# Mutating an antibody Fv against an S23 ribosomal protein

Target, an S23 ribosomal protein from the Parcubacteria group: MAYFHQDLTQAKWNALPKDKQILNVASELLRARNSLAHGYDDNFHNSMDRALELIDLSLNDRQQWLGGSLKELLRFREYLAGFYQARKPADDFSKLIENFLLFHPQSSLVRL

Starting Fv: VH: EVQLVESGGGLVQPGGSLRLSCAASGFTSSFAVAHWVRQAPGKGLEWVASIFTLWGLTSYADSVKGRFTISADTSKNTAYLQMNSLRAEDTAVYYCARQDILEPDWLIDYWGQGTLVTVSS VL: DIQMTQSPSSLSASVGDRVTITCRASQSIGDDLAWYQQKPGKAPKLLIYSAYYLQSGVPSRFSGSRSGTDFTLTISSLQPEDFATYYCQQFDLATNLSLTFGQGTKVEIK

Backbone model:
Amino acid sequence: MAYFHQDLTQAKWNALPKDKQILNVASELLRARNSLAHGYDDNFHNSMDRALELIDLSLNDRQQWLGGSLKELLRFREYLAGFYQARKPADDFSKLIENFLLFHPQSSLVRL
Amino acid sequence: EVQLVESGGGLVQPGGSLRLSCAASGFTSSFAVAHWVRQAPGKGLEWVASIFTLWGLTSYADSVKGRFTISADTSKNTAYLQMNSLRAEDTAVYYCARQDILEPDWLIDYWGQGTLVTVSS
Amino acid sequence: DIQMTQSPSSLSASVGDRVTITCRASQSIGDDLAWYQQKPGKAPKLLIYSAYYLQSGVPSRFSGSRSGTDFTLTISSLQPEDFATYYCQQFDLATNLSLTFGQGTKVEIK
């Protein structure tokens, strides 16, 4: 698979706090959703490739992704790969992204 | 439908403080980002600060870091800008803006009408 | 940090003229660019989002385009109500929530 984030290393990625890792992934997923809405299949797969690359970097960040959060990220990756291979409605993809953004804050921020 | 109303502007001496408020109605998204954007007389738009309300994640322009604090009260659907150690160059009309990051294309189509802050020695 | 370089800073034009305003991003931002119109004493009004798409209620004489990191706002036939200042604006969730504006372009009557 082609390297989609030039000059991005595992060490540079691990230096980002977990919330920044989540926002970078979410940005690529929202671009992929926008491509579905505008009918651009090549742009969709490019954005999905970029999102999956970042998720794989996070899966290798074992200092920040532990136990339950690691398992949830692995499960999310599996669901996302399903959208990559099979055309699904943009609304279903939006719900997947929404759940991803809620995943991190359920520990503290959503309760405010 | 959606309305944003800024308040709290006024005349203040250098070194003083003001607190701006931006009350929203008709906009209740859990995925909101609130922004403060200012415009000095005869000048362009300058971003000041933002908050992602779901996470309480904040960001600031370099020109205001350490002096300004953005916050939100979700129960009042209101964002705030606490401005301390004010300087003459902070004189501007302060706009608030809001977006829902789950809306397609990250539209920022909700703006308030602005509140004037004048810092004069 | 992403910088937006907008040009020209001002222009004079007549009703009916074709007007072109450009912004250049300091790095790739995809289509994550919006165009705003601002009239004196008013808040900015969104015209174009995602480089290309007209906001609801915006006249079709406005259009947006992108070539790499160069973005263009075009007014095909300038109208009296189009004399205003125009700004490009960038936002990406991953860029620390910051908004980056171009310097603005004042469109004046000739």
């Amino acid at each position: 698979m082609a390297y989609f984030h030039q000059d991005l290393t595992q060490a540079k990625w691990n230096a980002l706090p977990k919330d920044k890792q989540i926002l970078n992934v979410a940005s690529e997923l929202l671009r992929a959703r926008n491509s579905l809405a505008h009918g651009y299949d090549d742009n969709f797969h490019n954005s999905m490739d970029r999102a999956l690359e970042l998720i794989d970097l996070s899966l290798n960040d074992r200092q920040q992704w532990l136990g339950g959060s690691l398992k949830e990220l692995l499960r999310f990756r599996e669901y996302l790969a399903g959208f990559y291979q099979a055309r699904k409605p943009a609304d279903d993809f939006s719900k997947l992204i929404e759940n991803f953004l809620l995943f991190h804050p359920q520990s503290s921020l959503v309760r405010l | 439908e959606v309305q944003l109303v800024e308040s709290g502007g006024g005349l203040v001496q250098p070194g003083g403080s003001l607190r701006l408020s931006c009350a929203a109605s008709g906009f209740t998204s859990s995925f909101a980002v609130a922004h403060w954007v200012r415009q000095a007389p005869g000048k362009g738009l300058e971003w000041v600060a933002s908050i992602f309300t779901l996470w309480g994640l904040t960001s600031y322009a370099d020109s205001v870091k350490g002096r300004f604090t953005i916050s939100a009260d979700t129960s009042k659907n209101t964002a705030y800008l606490q401005m301390n150690s004010l300087r003459a160059e902070d004189t501007a009309v302060y706009y608030c803006a809001r977006q829902d990051i789950l809306e397609p294309d990250w539209l920022i189509d909700y703006w308030g009408q602005g509140t004037l802050v004048t810092v004069s020695s | 940090d992403i910088q937006m370089t907008q040009s020209p800073s001002s222009l004079s034009a007549s009703v009916g003229d074709r007007v072109t305003i450009t912004c250049r991003a300091s790095q790739s931002i995809g289509d994550d660019l919006a165009w705003y119109q601002q009239k004196p004493g008013k808040a900015p009004k969104l015209l174009i989002y995602s480089a290309y798409y007209l906001q609801s209620g915006v006249p079709s004489r406005f259009s947006g385009s992108r070539s790499g990191t160069d973005f263009t706002l075009t007014i095909s036939s300038l109208q009296p109500e189009d004399f205003a200042t125009y700004y490009c604006q960038q936002f990406d969730l991953a860029t620390n929530l910051s908004l980056t504006f171009g310097q603005g372009t004042k469109v004046e009557i000739k």

The site was largely helical, with a hydrophobic patch (Ile22, Leu23, Leu101, Leu102) and a polar stretch (Ser27, Arg31, Asn34, His38). Target residues carry no prefix; H: and L: mark the binder's heavy and light chains, each numbered sequentially.

All structures and outcomes were computed, not measured. Each mutant was built from and compared with the incumbent, the best design so far.

## 1. H:Trp106 and L:Thr95

With H:Trp106 to Tyr and L:Thr95 to Asn, the modelled complex seemed more tightly bound. In CDR-H3, the tryptophan had packed against Ser27 and Leu30, whereas tyrosine made no lasting contact; nor did either residue at L:95. H:Trp55 gained packing against Leu101, but the contacts did not clearly explain the improvement. Both mutations were carried forward.

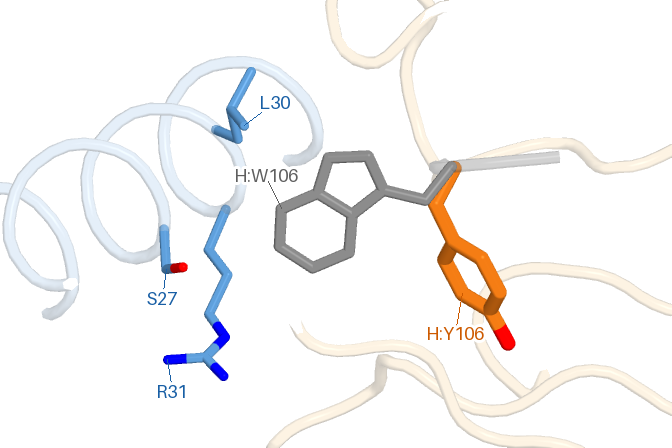
H:Trp106 to Tyr near Ser27, Leu30 and Arg31, with the old side chain gray, the new one orange and target residues blue. These views use one predicted model apiece and draw its polar contacts as dashes; a bond that most other predictions lack is treated as absent in the text.

## 2. L:Leu93 and L:Asn96

The mutant combining L:Leu93 to Ala and L:Asn96 to Tyr was classified as neutral for predicted affinity. The pose shifted, and CDR-L3 position 93 exchanged Leu23 for Ser27. Tyrosine replaced a hydrogen bond to Lys20 with one to Asp19 and lay against Lys20 and Leu23. Gains and losses may have cancelled, and the incumbent stayed.

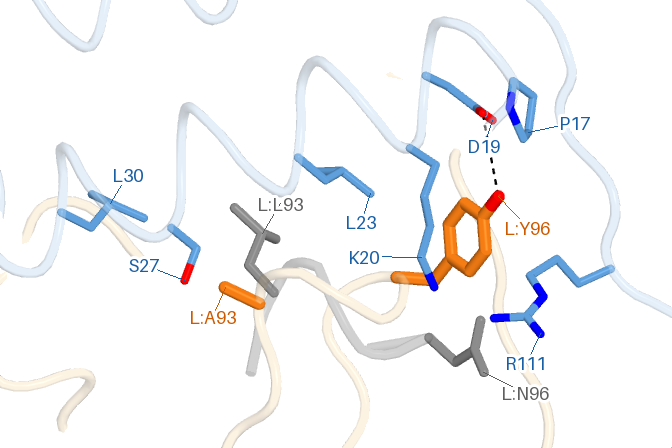
L:Leu93 to Ala and L:Asn96 to Tyr near Asp19, Lys20, Leu23 and Ser27.

## 3. H:Trp55 and H:Leu57

After H:Trp55 to Phe and H:Leu57 to Lys, predicted affinity decreased. Phenylalanine kept CDR-H2 against Ile22 and Leu23 but, lacking the indole NH, lost the hydrogen bond to the Leu101 backbone. Lysine formed a salt bridge with Asp19, which leucine had only grazed. Either mutation could have been responsible, and neither was kept.

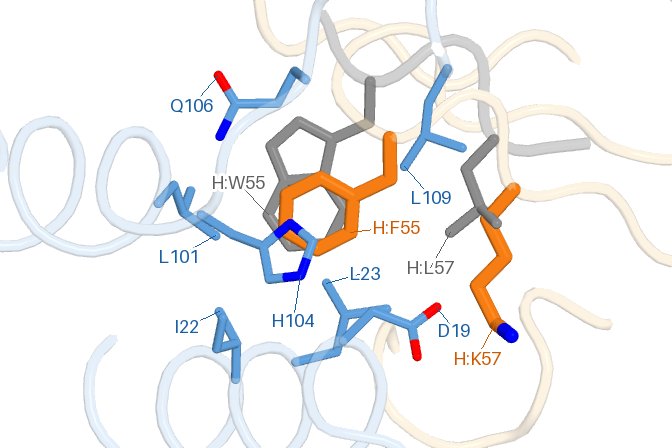
H:Trp55 to Phe and H:Leu57 to Lys near Asp19, Ile22, Leu23 and Leu101.

## 4. H:Leu54

H:Leu54 to Tyr was predicted to be affinity-reducing. Both side chains rested on Leu102, but neighbouring H:Trp55 lost its packing against Leu101. The larger ring perhaps disturbed the fit of CDR-H2, despite new hydrogen bonds elsewhere to Arg33 and His38. Leucine stayed.

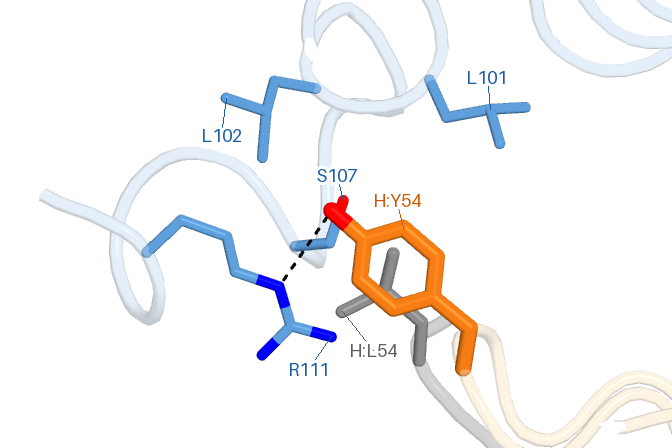
H:Leu54 to Tyr near Leu101 and Leu102.

## 5. L:Asn96

L:Asn96 to Phe neither helped nor hurt computed binding. Packing against Lys20 replaced the hydrogen bond to it. Lysine offers a hydrocarbon stem as well as a charged tip, which may explain why polar and aromatic partners both served. The incumbent remained.

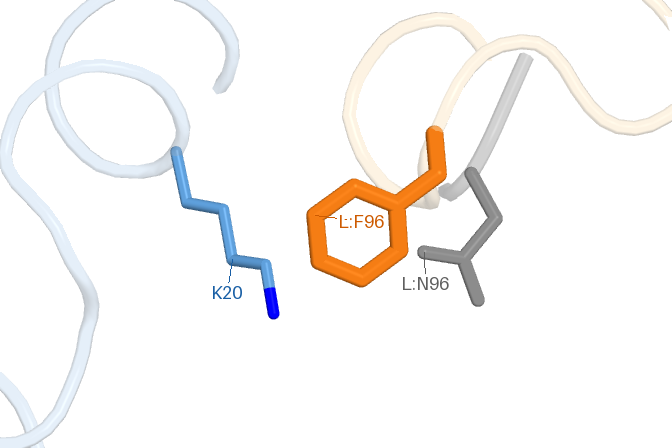
L:Asn96 to Phe beside Lys20.

## 6. H:Gly56 and L:Ala94

With H:Gly56 to Asn and L:Ala94 to Ile, the modelled complex seemed far more loosely bound. Neither residue at H:56 engaged the target. Isoleucine kept alanine's contact with Asn24 and added a backbone hydrogen bond, but H:Leu54 came off Leu102 and H:Asp105 stopped packing against His38. Added bulk at either position may have unsettled the fit, and the pair was dropped.

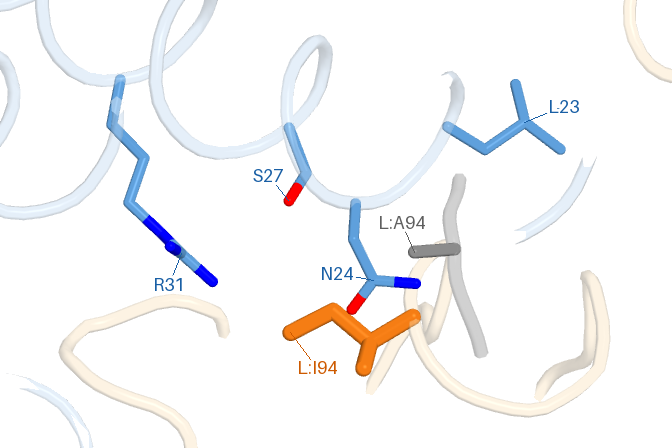
L:Ala94 to Ile near Leu23, Asn24 and Ser27.

## 7. L:Asp92

The L:Asp92 to Glu mutant was classified as neutral for predicted affinity. The longer side chain kept the salt bridge with Arg31 but lost the hydrogen bond to Ser27, suggesting that charge mattered more than exact reach. Aspartate was retained.

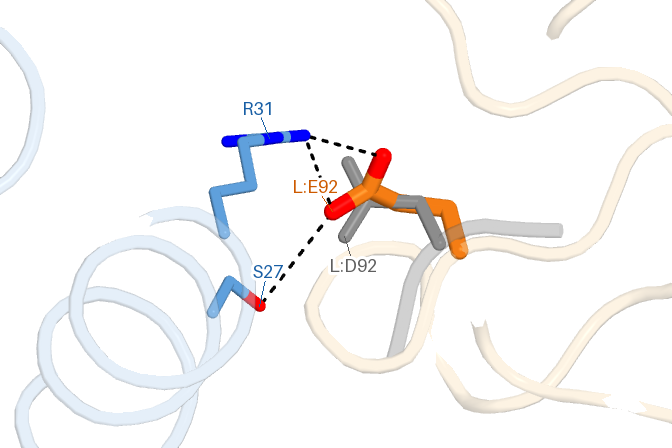
L:Asp92 to Glu near Ser27 and Arg31.

## 8. H:Gly56 and L:Asp32

After H:Gly56 to Tyr and L:Asp32 to Thr, predicted affinity held. Tyrosine reached Leu109, Val110 and Arg111, where glycine had made no contact. In CDR-L1, threonine gave up a salt bridge and merely brushed Arg31. New packing may have offset the lost charge pair, but neither mutation was tested alone or kept.

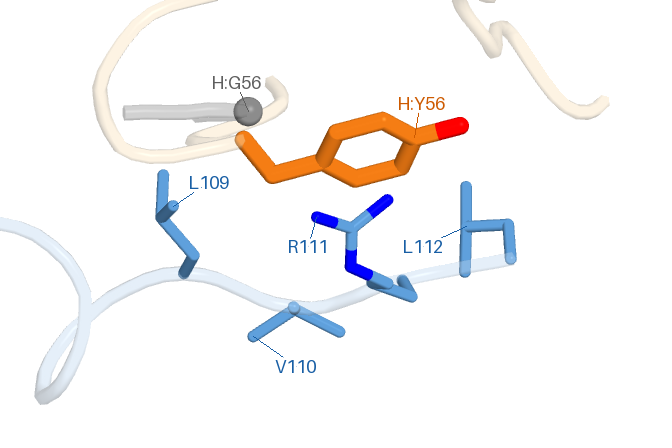
H:Gly56 to Tyr near Leu109, Val110 and Arg111.

## 9. H:Leu57

H:Leu57 to Pro was predicted to be affinity-reducing. Both residues only skimmed Asp19 and Leu23, but H:Leu54 lost contact with Leu102. Proline restricts the backbone, so it may have altered a loop shape that leucine supported. The incumbent stayed.

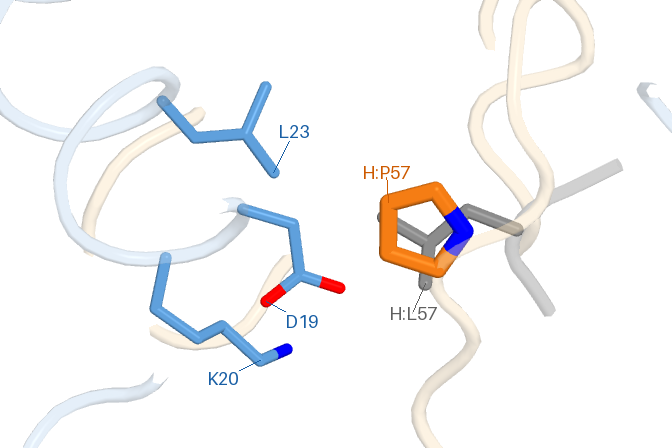
H:Leu57 to Pro near Asp19 and Leu23.

## 10. H:Leu57 and H:Asp105

Together, H:Leu57 to His and H:Asp105 to Leu badly hurt computed binding. The mutant could not be placed reliably, so its contacts were unknown. The CDR-H3 aspartate had hydrogen-bonded to Asn34 and His38, which a leucine side chain cannot do. That was a plausible cause, although replacing H:Leu57 may also have contributed. Both mutations were discarded.

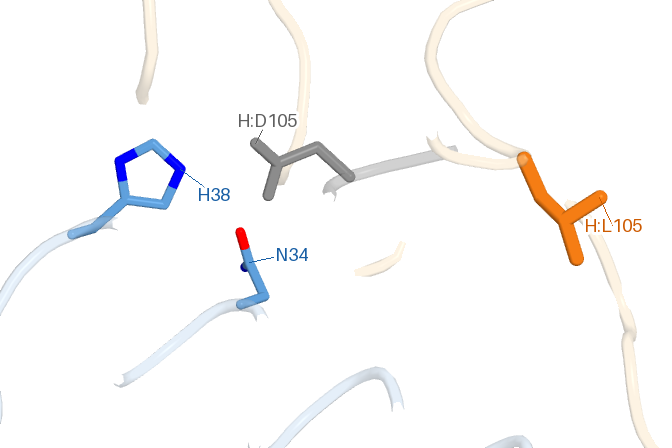
H:Asp105 to Leu near Asn34 and His38, with the mutant laid onto the incumbent's pose.

## 11. L:Tyr53 and L:Ala94

With L:Tyr53 to Ser and L:Ala94 to Tyr, the complex was predicted to be much more loosely bound. No trustworthy pose emerged. Serine removed the CDR-L2 ring that had lain against His38, while tyrosine put a large ring where a methyl group had met Asn24. Lost packing, crowding or both could have been responsible. The incumbent remained.

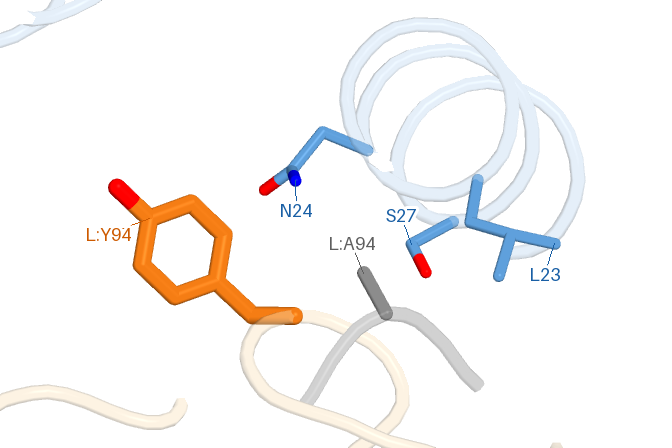
L:Ala94 to Tyr near Leu23, Asn24 and Ser27, with the mutant superimposed on the incumbent's pose.

## 12. L:Gly30

The L:Gly30 to Tyr mutant was classified as enhancing predicted affinity. Glycine had made no lasting contact, whereas tyrosine extended from CDR-L1 to pack against Arg31 and Arg50 and hydrogen-bond to Arg50. L:Tyr53 also engaged Tyr40. Tyrosine probably suited the arginines because its ring can lie against them while its hydroxyl remains free to bond. This mutant became the incumbent.

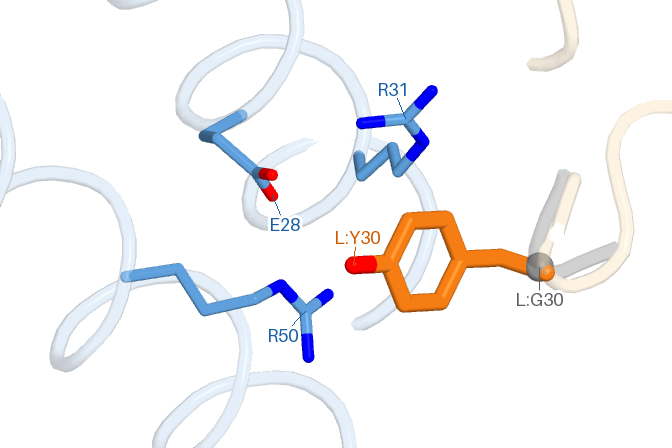
L:Gly30 to Tyr near Glu28, Arg31 and Arg50.

## 13. H:Ala32

After H:Ala32 to Ser, predicted affinity was about unchanged. Neither residue at this CDR-H1 position engaged the target. Elsewhere, the L:Ala94 backbone gained a hydrogen bond to Ser27, while H:Pro104 came off Arg33. The added hydroxyl offered no evident advantage and was not kept.

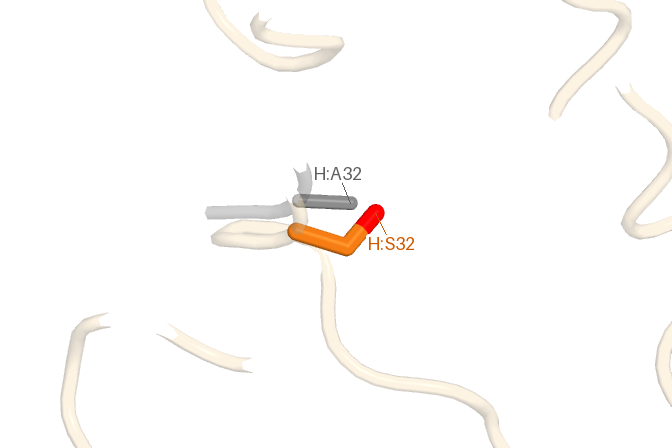
H:Ala32 to Ser, with no target residue close enough to draw.

## 14. H:Thr53

H:Thr53 to Leu was predicted to be affinity-enhancing. Neither residue made steady contact with the target, so the contacts did not explain the gain. Leucine may have steadied CDR-H2 next to H:Leu54 and H:Trp55. The mutation was carried forward.

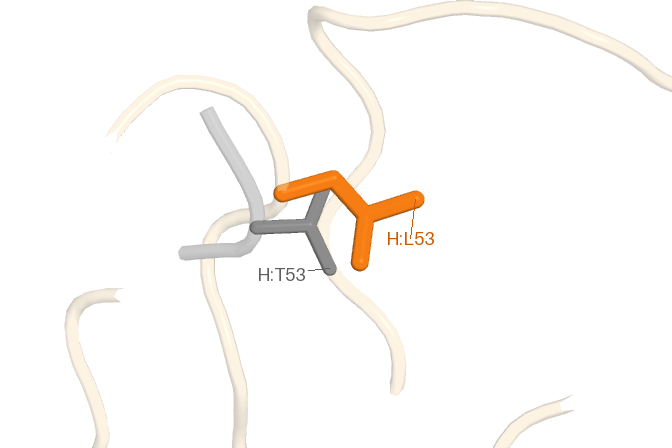
H:Thr53 to Leu, with no target residue near enough to show.

## 15. H:Gly56 and H:Pro104

H:Gly56 to Ser with H:Pro104 to Ser neither helped nor hurt computed binding. The first serine gained a marginal contact with Val110; the second traded proline's packing against Arg33 for glancing contacts with Arg33 and Asn34. The proline thus seemed replaceable in this pairing, but the incumbent stayed.

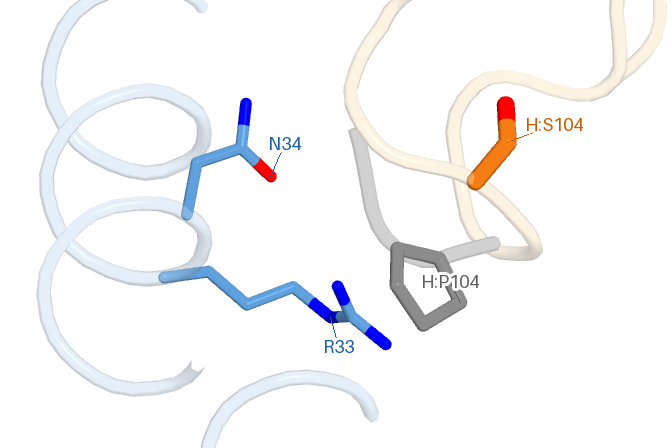
H:Pro104 to Ser near Arg33 and Asn34.

## 16. L:Ala94

With L:Ala94 to Thr, the modelled complex seemed more loosely bound. Threonine touched Leu23 as well as Asn24 but lost alanine's backbone hydrogen bond to Ser27. L:Asp92 also lost its bonds to Ser27 and Arg31. Together with the isoleucine and tyrosine mutants, this suggested little room for a larger side chain. Alanine stayed.

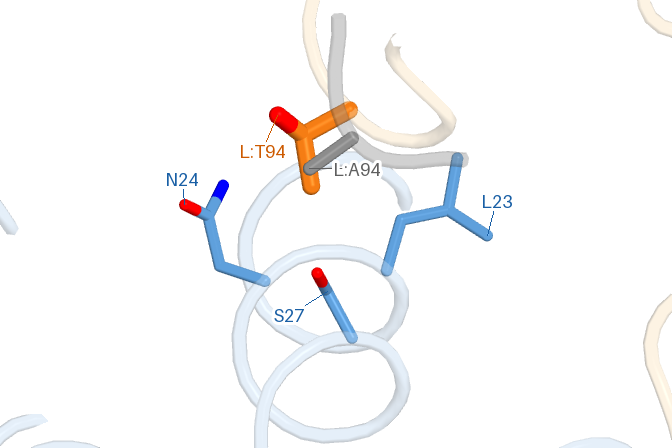
L:Ala94 to Thr near Leu23, Asn24 and Ser27.

## The final design

The best design was mutant 14, carrying H:Thr53 to Leu, H:Trp106 to Tyr, L:Gly30 to Tyr and L:Thr95 to Asn. It was predicted to bind far better than the start, with moderate confidence in its interface.

Final Fv: VH: EVQLVESGGGLVQPGGSLRLSCAASGFTSSFAVAHWVRQAPGKGLEWVASIFLLWGLTSYADSVKGRFTISADTSKNTAYLQMNSLRAEDTAVYYCARQDILEPDYLIDYWGQGTLVTVSS VL: DIQMTQSPSSLSASVGDRVTITCRASQSIYDDLAWYQQKPGKAPKLLIYSAYYLQSGVPSRFSGSRSGTDFTLTISSLQPEDFATYYCQQFDLANNLSLTFGQGTKVEIK

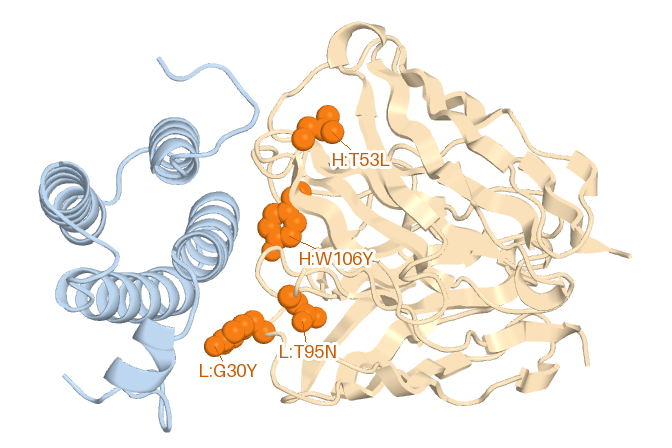
The final complex, with the target pale blue, the binder pale orange and side chains that differ from the start as orange spheres.

## What the target wanted

On the hydrophobic patch, the predictions favored leucine at H:54 and tryptophan at H:55, which both packed and donated a hydrogen bond to the Leu101 backbone. H:Phe31 and H:Leu102 added packing near Glu98 but were never varied. Behind the contacts, leucine was preferred at H:53 and H:57.

Around Arg31 and Arg50, the predictions favored tyrosine at L:30, alongside acidic residues at L:32 and L:92, with either aspartate or glutamate serving at L:92. H:Asp105 and L:Tyr53 met His38 and seemed worth preserving, though each was changed only in a double mutant. L:96 accepted polar or aromatic side chains.

The predictions argued against enlarging L:Ala94, placing tyrosine at H:54 or putting proline at H:57. New contacts often brought no predicted gain, particularly when established ones were lost elsewhere.